Interviewer: The target is a bacterial (2E)-enoyl-[ACP] glycyltransferase.

Target sequence: MTSILELPEREALSLTDIDASFVKTVLTPYRESCRYLKKAYFQQQEDLGIQGMLMNGEFSIPESCYIDDTGHFNAVEYNICYNQIAYVHLGYCIKNGLIPELGDYDPDLFFEKQLSNFLIANLNSGFQSLINAKRFYGTFGIHTVKKTSRCVFLKTFCHFHDDEVGKSKGEVMLAILRPGP

Starting minibinder sequence: QSFSDNYRYIRLVIRYKEGGEPEVLTRDIYYLASVESKRERLIALAKAEYLEIYPGATIEVTVD

Modelled complex:
């Protein structure tokens, strides 16, 4: 009996849980109390190229690391959570060769240059409604990639939401310096 | 105009049992508004994937 081949649609959408050890390694530069990204999974829609490569994360901020606890998600937490999920996305993509414009990086160079070479050029965040910081979710994606002789520019977005009506949206331009010799 | 306004999502609320205990998982599957015609197919693919991971689960779908 000839089995029915998997439909192209199933191959066109991939959902991969990111190893907890990989997330922990990427977040090593952060103090443990400020590692808000707890779990991540990668969504890939191959017919969409870079725009179909999305990192999804589960987050928890049981208390603020810099001010008395408000129980809410603010612009400081946006920036911290954005960076954490962005690093996991980019580290995963570099490890798997998923972004050709970053082919100068390998995993060792990524971890060496993570803080020095991955720069926010512009960040615009909005808070449409209050997010429950105890448990919320975020999605990071890359809309556009532009390689120049000095760096790779990424137009990125990151949207956060909770289990109810909490919502925050942002767009961030990243500039990734070439890794050098 | 903000490019990220074109990113929409389908929310799946997956109710399953882990060791006999009820569990709930929320998953958002993003897509571009320019490919809105693929939304129904994306829902079907996502539900199939999570039912394979969690046999017997119930999956509620809402659209952004």
């Amino acid at each position: 009996m000839t089995s029915i081949l998997e439909l192209p649609e199933r191959e066109a959408l991939s959902l991969t849980d990111i190893d907890a050890s990989f997330v922990k390694t990427v977040l090593t530069p952060y103090r443990e109390s400020c590692r808000y990204l707890k779990k991540a999974y990668f969504q890939q829609q191959e017919d969409l190229g870079i725009q179909g490569m999305l990192m999804n994360g589960e987050f928890s901020i049981p208390e603020s690391c810099y001010i008395d606890d408000t129980g809410h998600f603010n612009a400081v937490e946006y920036n911290i959570c954005y960076n954490q999920i962005a690093y996991v996305h980019l580290g995963y993509c570099i490890k798997n060769g998923l972004i050709p414009e970053l082919g100068d990086y390998d995993p060792d160079l990524f971890f060496e240059k993570q803080l020095s070479n991955f720069l926010i050029a512009n960040l615009n965040s909005g808070f449409q409604s209050l997010i429950n910081a105890k448990r919320f979710y975020g999605t990071f994606g890359i809309h556009t990639v532009k390689k120049t002789s000095r760096c790779v520019f990424l137009k990125t977005f990151c949207h956060f939401h909770d289990d109810e009506v909490g919502k925050s949206k942002g767009e961030v331009m990243l500039a990734i310096l070439r890794p050098g010799p | 105009q903000s490019f990220s306004d074109n990113y929409r999502y389908i929310r799946l609320v997956i109710r399953y049992k882990e060791g006999g205990e009820p569990e709930v998982l929320t998953r958002d599957i993003y897509y571009l508004a320019s490919v809105e015609s693929k939304r129904e197919r994306l829902i079907a693919l996502a539900k199939a994937e999570y039912l394979e991971i969690y046999p017997g689960a119930t999956i509620e779908v809402t659209v952004d």

Designer: All structures and effects on binding here are computed, based on a prediction model's assessment of the interface, and none is measured.

Interviewer: The first round makes R11A in the binder's first strand. What happens?

Designer: Predicted binding is weaker, so the starting design remains the reference, our best so far. Arg11 rests against the target's His161 and hydrogen-bonds to it, which alanine's methyl group cannot do. That may explain the loss, although the variant cannot be placed reliably on the target.

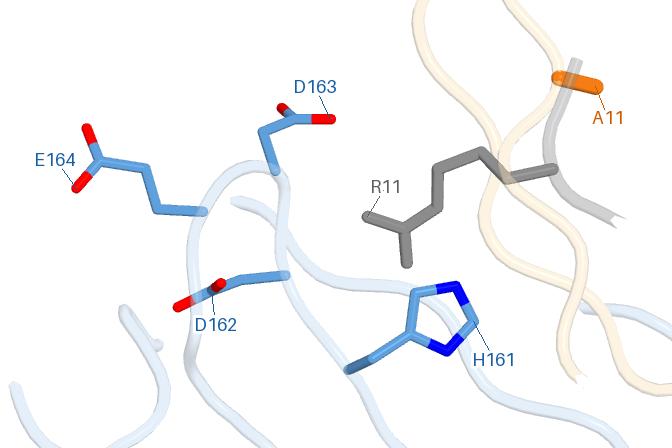
R11A is overlaid on the earlier pose near target His161, Asp162 and Asp163, with the old side chain gray, the new one orange and target residues blue. In every panel, a dashed line is a polar contact in that particular model; a bond that most other predictions lack is treated as absent in the text.

Interviewer: What about R27A and I29V in the second strand, with E49N in the helix?

Designer: The combination is predicted to be harmful. In the reference, Arg27 lies against target Tyr41 and forms a salt bridge with target Glu58, while Ile29 and Glu49 touch target Leu15. All three side chains get shorter, but the variant's placement is uncertain and no single mutation can be blamed.

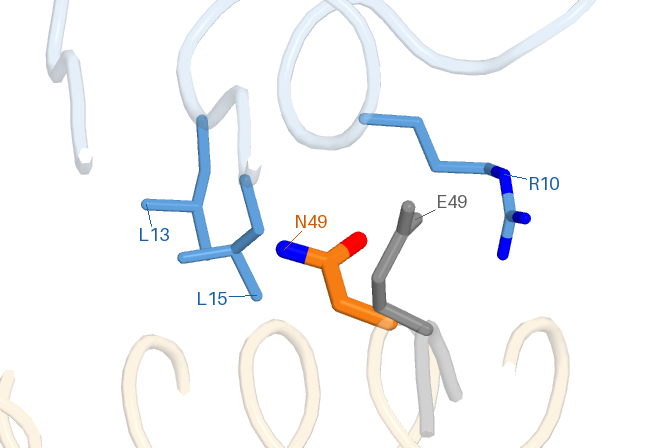
E49N is overlaid on the earlier pose beside target Arg10, Leu13 and Leu15.

Interviewer: And E49V alone?

Designer: It underperforms in silico, with no dependable binding arrangement. Valine might seem a natural partner for target Leu15, but it is short and branches near the backbone, so it may lack reach or suit the helix poorly.

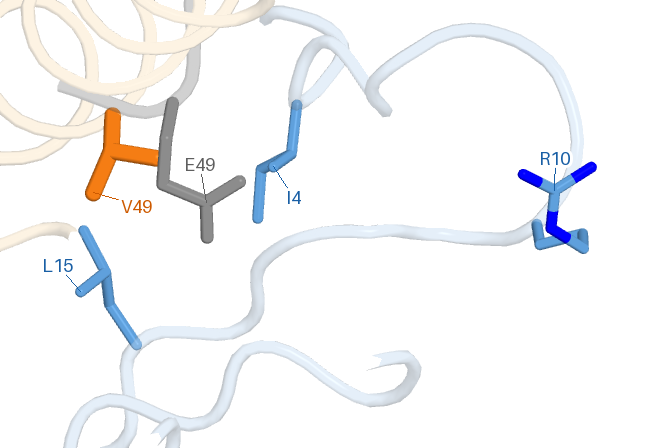
E49V is shown with target Ile4, Arg10 and Leu15.

Interviewer: How do S2H and F3D in the opening loop fare alongside L42Y in the helix?

Designer: They are expected to reduce affinity. In the reference, Ser2 hydrogen-bonds to target Glu171, Phe3 nestles among target His143, Lys155, Thr156, Phe157 and Glu171, and Leu42 meets target Leu13 and Gln45. Swapping a ring for a negative charge near that glutamate looks unfavorable, but the mutations come together and the new contacts are uncertain.

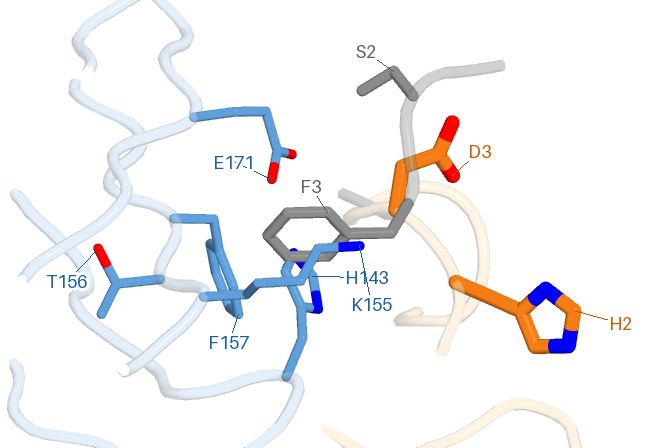
F3D and S2H appear with target His143, Lys155, Phe157 and Glu171.

Interviewer: What does Y7E do in the first strand?

Designer: Predicted binding weakens. Tyr7 lies against the target's His143 and Phe157, and a charged glutamate is probably a poor substitute beside those rings. The variant has no reliable placement to confirm that reading.

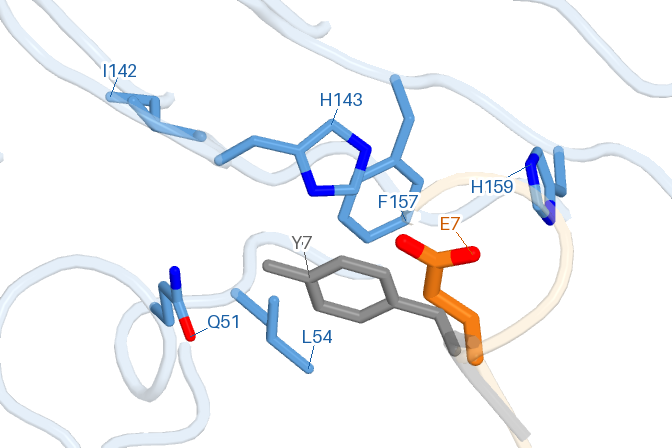
Y7E is shown with target Leu54, His143, Phe157 and His159.

Interviewer: What comes of E49H in the helix?

Designer: Predicted binding is much stronger, and this becomes the reference. His49 touches target Leu15, as glutamate did, and its ring may cover the leucine better than glutamate or valine can. Elsewhere, binder Asp5 gains a salt bridge to target Lys169, and binder Ser4 and Tyr9 settle against target His159 and His161 respectively, while binder Arg41 loses target Glu9. The local contact alone does not explain so large a gain.

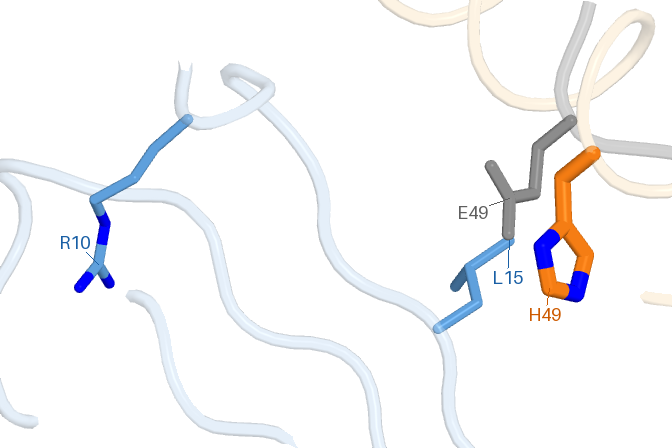
E49H appears beside target Arg10 and Leu15.

Interviewer: The next round combines F3H in the loop, Y7F in the first strand and A46G in the helix. How does it compare?

Designer: It underperforms badly in silico. His3 makes no lasting contact where phenylalanine was well surrounded. Phe7 still meets target Phe157, trading target Leu54 for His159, and Gly46, like alanine, only grazes target Leu13 and Leu15. Losing the loop's anchor is a plausible cause, though glycine may also loosen the helix.

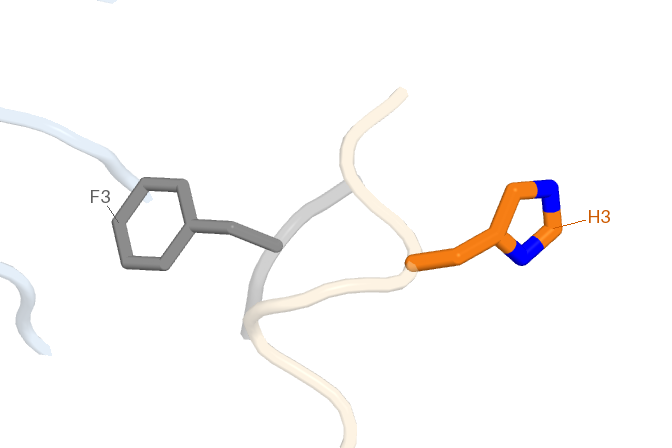
F3H is shown with the old binder overlaid on the new pose and no target residue near enough to draw.

Interviewer: What about F3K, with Y30N in the second strand and R41M in the helix?

Designer: Together they are predicted to be very harmful. Lys3 keeps only target His143 from phenylalanine's surroundings. Asn30 hydrogen-bonds to target Asn56 and Thr139 but gives up the bonds to target His161 and Gln45. Met41 reaches target Glu9, where arginine merely brushed target Ala12. The new contacts apparently cannot make up for the missing aromatic rings.

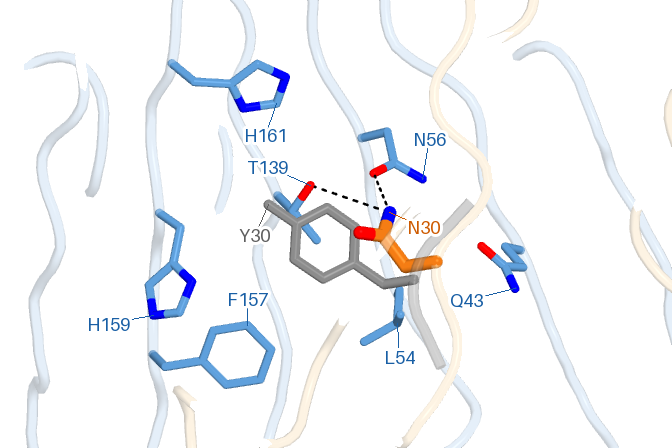
Y30N is shown with target Gln43, Asn56, Thr139 and His161.

Interviewer: And F3Y, with D28F in the second strand and L45F in the helix?

Designer: This set is expected to enhance affinity, and all three join His49 in the reference. Tyr3 keeps phenylalanine's contacts and adds a hydrogen bond to the backbone of target Thr156. Phe28 retains the backbone bond to target Tyr41 and lays its ring against target Tyr137 and His161. Phe45 holds target Leu13, as leucine did, and extends to target Leu15, Ile4 and Leu5. Broader nonpolar contact probably helps, but this round cannot divide the credit.

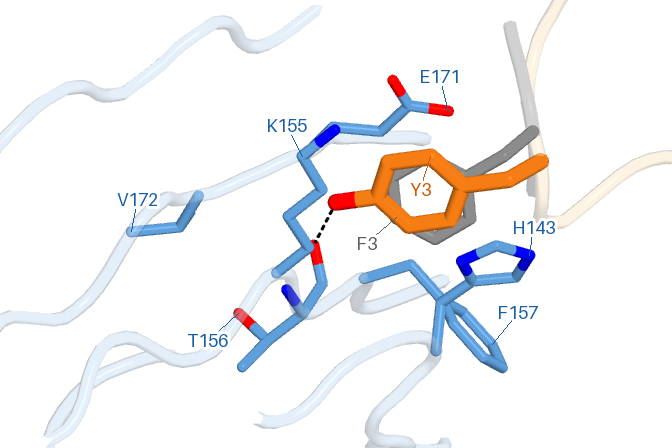
F3Y appears among target His143, Lys155, Thr156, Phe157 and Glu171.

Interviewer: Further along the helix, what does I53K do?

Designer: It outperforms the reference in silico and is carried forward. Ile53 leaned on target Met1, whereas Lys53 forms a salt bridge with target Asp17. Pairing opposite charges may be worth more than a nonpolar contact with a chain end, which is often mobile.

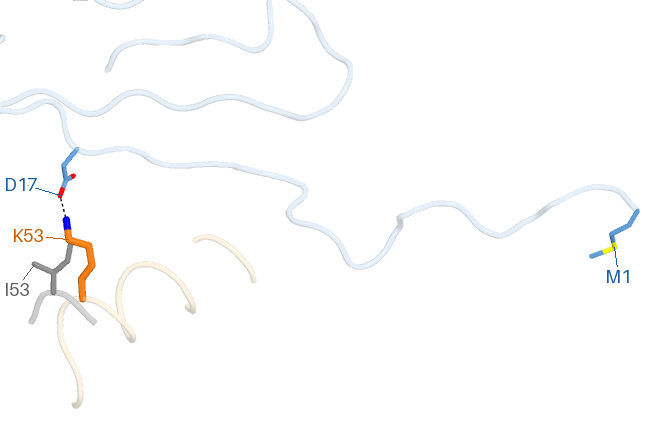
I53K is shown with target Met1 and Asp17.

Interviewer: How about Y3S in the loop, with Y9T and Y30N in the strands?

Designer: Predicted binding is far weaker. Ser3 offers only a hydrogen bond to target His143, and Thr9 loses tyrosine's contact with target His161. Asn30 keeps the backbone bond to target Gln43 and finds target Leu54 and Asn56, but leaves target Thr139, Phe157, His159 and His161. Small polar groups seem unable to cover this face, though their separate costs are unknown.

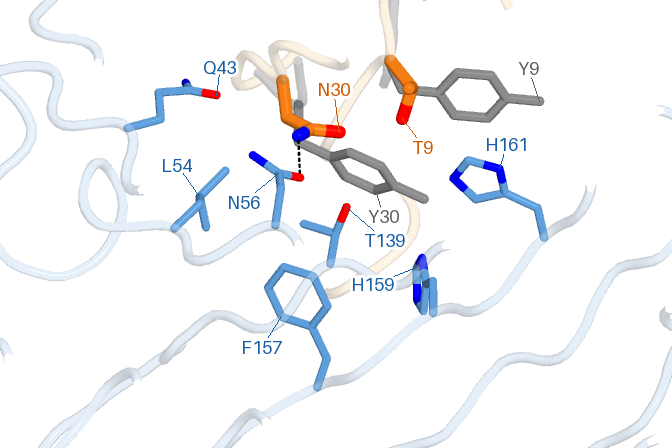
Y30N and Y9T appear with target Gln43, Asn56, Phe157 and His161.

Interviewer: What happens with F28A alone?

Designer: It is expected to reduce affinity sharply. The backbone bond to target Tyr41 survives, but the ring's contacts with target Tyr137 and His161 disappear, and neighboring binder Thr26 and Tyr30 lose hydrogen bonds to target Tyr137 and His159 respectively. This single mutation shows that the Phe28 side chain matters to the prediction, perhaps partly by steadying its strand.

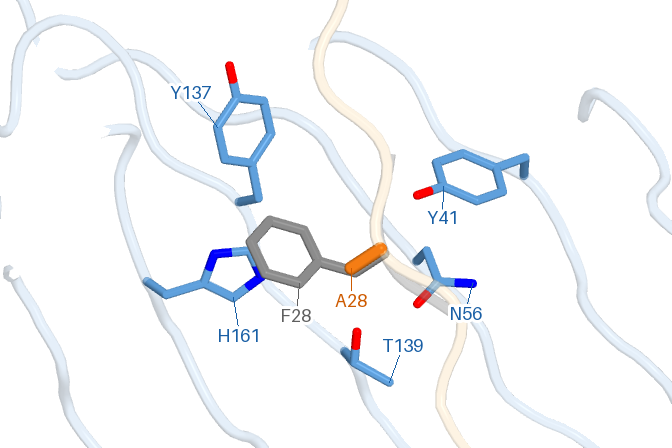
F28A is shown with target Tyr41, Tyr137 and His161.

Interviewer: And F28N, F45E and K53I together?

Designer: That variant underperforms by a wide margin in silico. Asn28 hydrogen-bonds to target His161 but no longer covers target Tyr137. Glu45 stays against target Leu13 and bonds to the target backbone from Glu11 to Leu13, while Ile53 forfeits the salt bridge to target Asp17. The result fits the single mutations at binder positions 28 and 53, so Glu45's own effect is unclear.

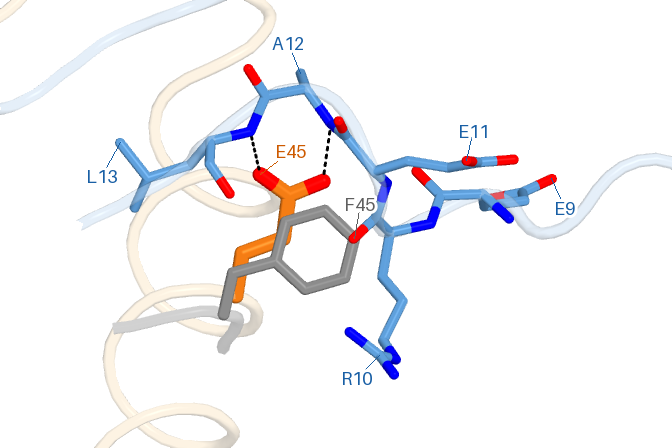
F45E appears beside target Arg10, Glu11, Ala12 and Leu13.

Interviewer: What does A46L do in the helix?

Designer: It is predicted to be harmless, with about the same result, and the reference keeps alanine. Ala46 has no persistent target contact, and leucine only skims target Leu15. Some contacts shift elsewhere, but this position seems too peripheral for the added bulk to count.

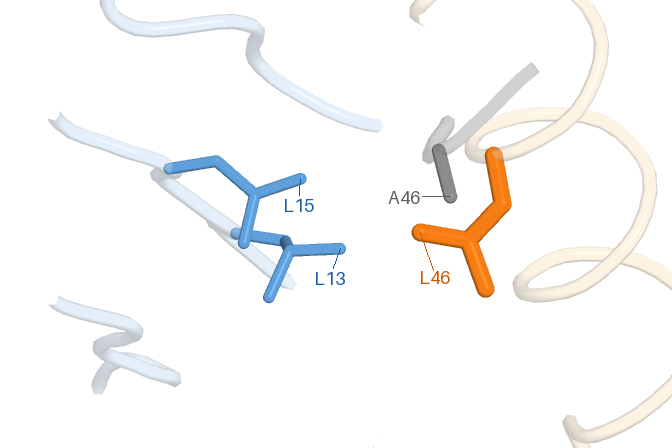
A46L is shown with target Leu13 and Leu15.

Interviewer: How does Y7R fare in the first strand?

Designer: Predicted binding is much weaker. Tyr7 now sits against target Leu54 and Phe157 and hydrogen-bonds to the backbone of target Gln51, and arginine keeps only Phe157. The binder's loop suffers too, as Tyr3 loses target His143 and Lys155. Given Y7E as well, the site appears to prefer an uncharged ring over either charge.

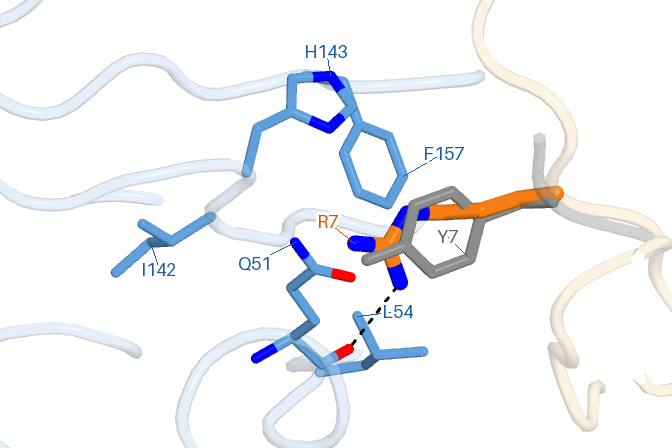
Y7R appears with target Gln51, Leu54, His143 and Phe157.

Interviewer: And T26I in the second strand?

Designer: It is predicted to be harmful. Isoleucine still touches target Tyr137, but threonine's hydrogen bonds to target Tyr137 and Asp163 are gone. Both side chains branch in the same place, which points to the hydroxyl as the useful feature.

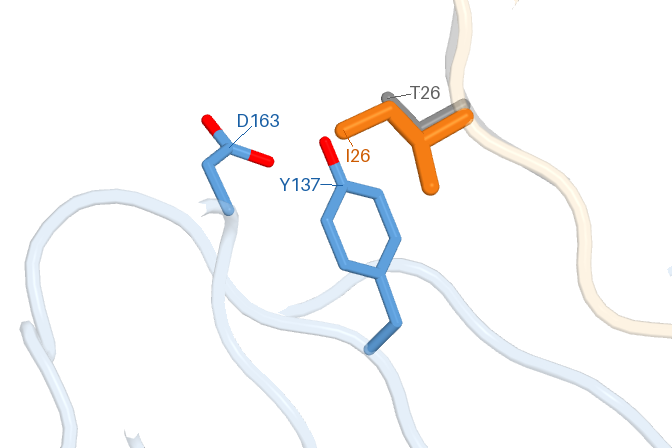
T26I is shown with target Tyr137 and Asp163.

Interviewer: Which design is best overall?

Designer: It is the one carrying F3Y, D28F, L45F, E49H and I53K. Its predicted binding is much stronger than the starting design's, and its interface is modelled with confidence.

Final sequence: QSYSDNYRYIRLVIRYKEGGEPEVLTRFIYYLASVESKRERLIAFAKAHYLEKYPGATIEVTVD

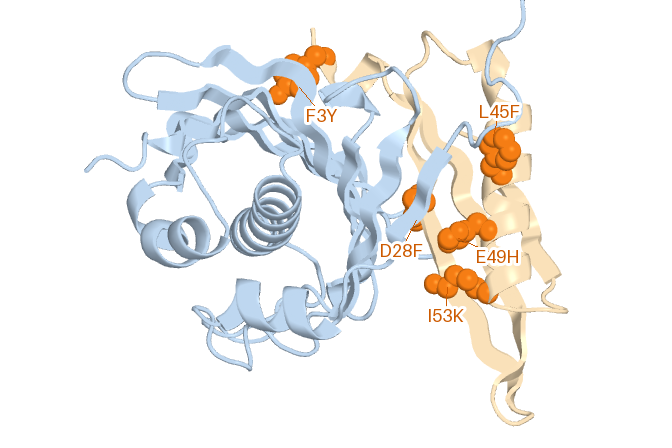
The final complex is shown with the target pale blue, the binder pale orange and the side chains that differ from the start as orange spheres.

Interviewer: What does this target want from a binder?

Designer: The predictions favor aromatic rings spread across the target's strands. Binder Tyr3 fits among target His143, Lys155 and Phe157, where phenylalanine also serves. Binder Tyr7 covers target Leu54 and Phe157, Phe28 covers target Tyr137 and His161, and Tyr30 reaches target His159 and His161. Single mutations support positions 7 and 28, while the case for 3 and 30 rests on combinations.

Around those rings, they favor well-placed polar groups: arginine at binder position 11, a hydroxyl at 26, and lysine at 53 facing target Asp17. On the helix, histidine is the preferred residue tried at 49, against target Leu15, and Phe45 is compatible with target Leu13, though never tested alone.

They argue against charges at binder position 7, small replacements for the interface rings, valine at 49 and isoleucine at 26. Extra bulk at 46 brings no expected gain.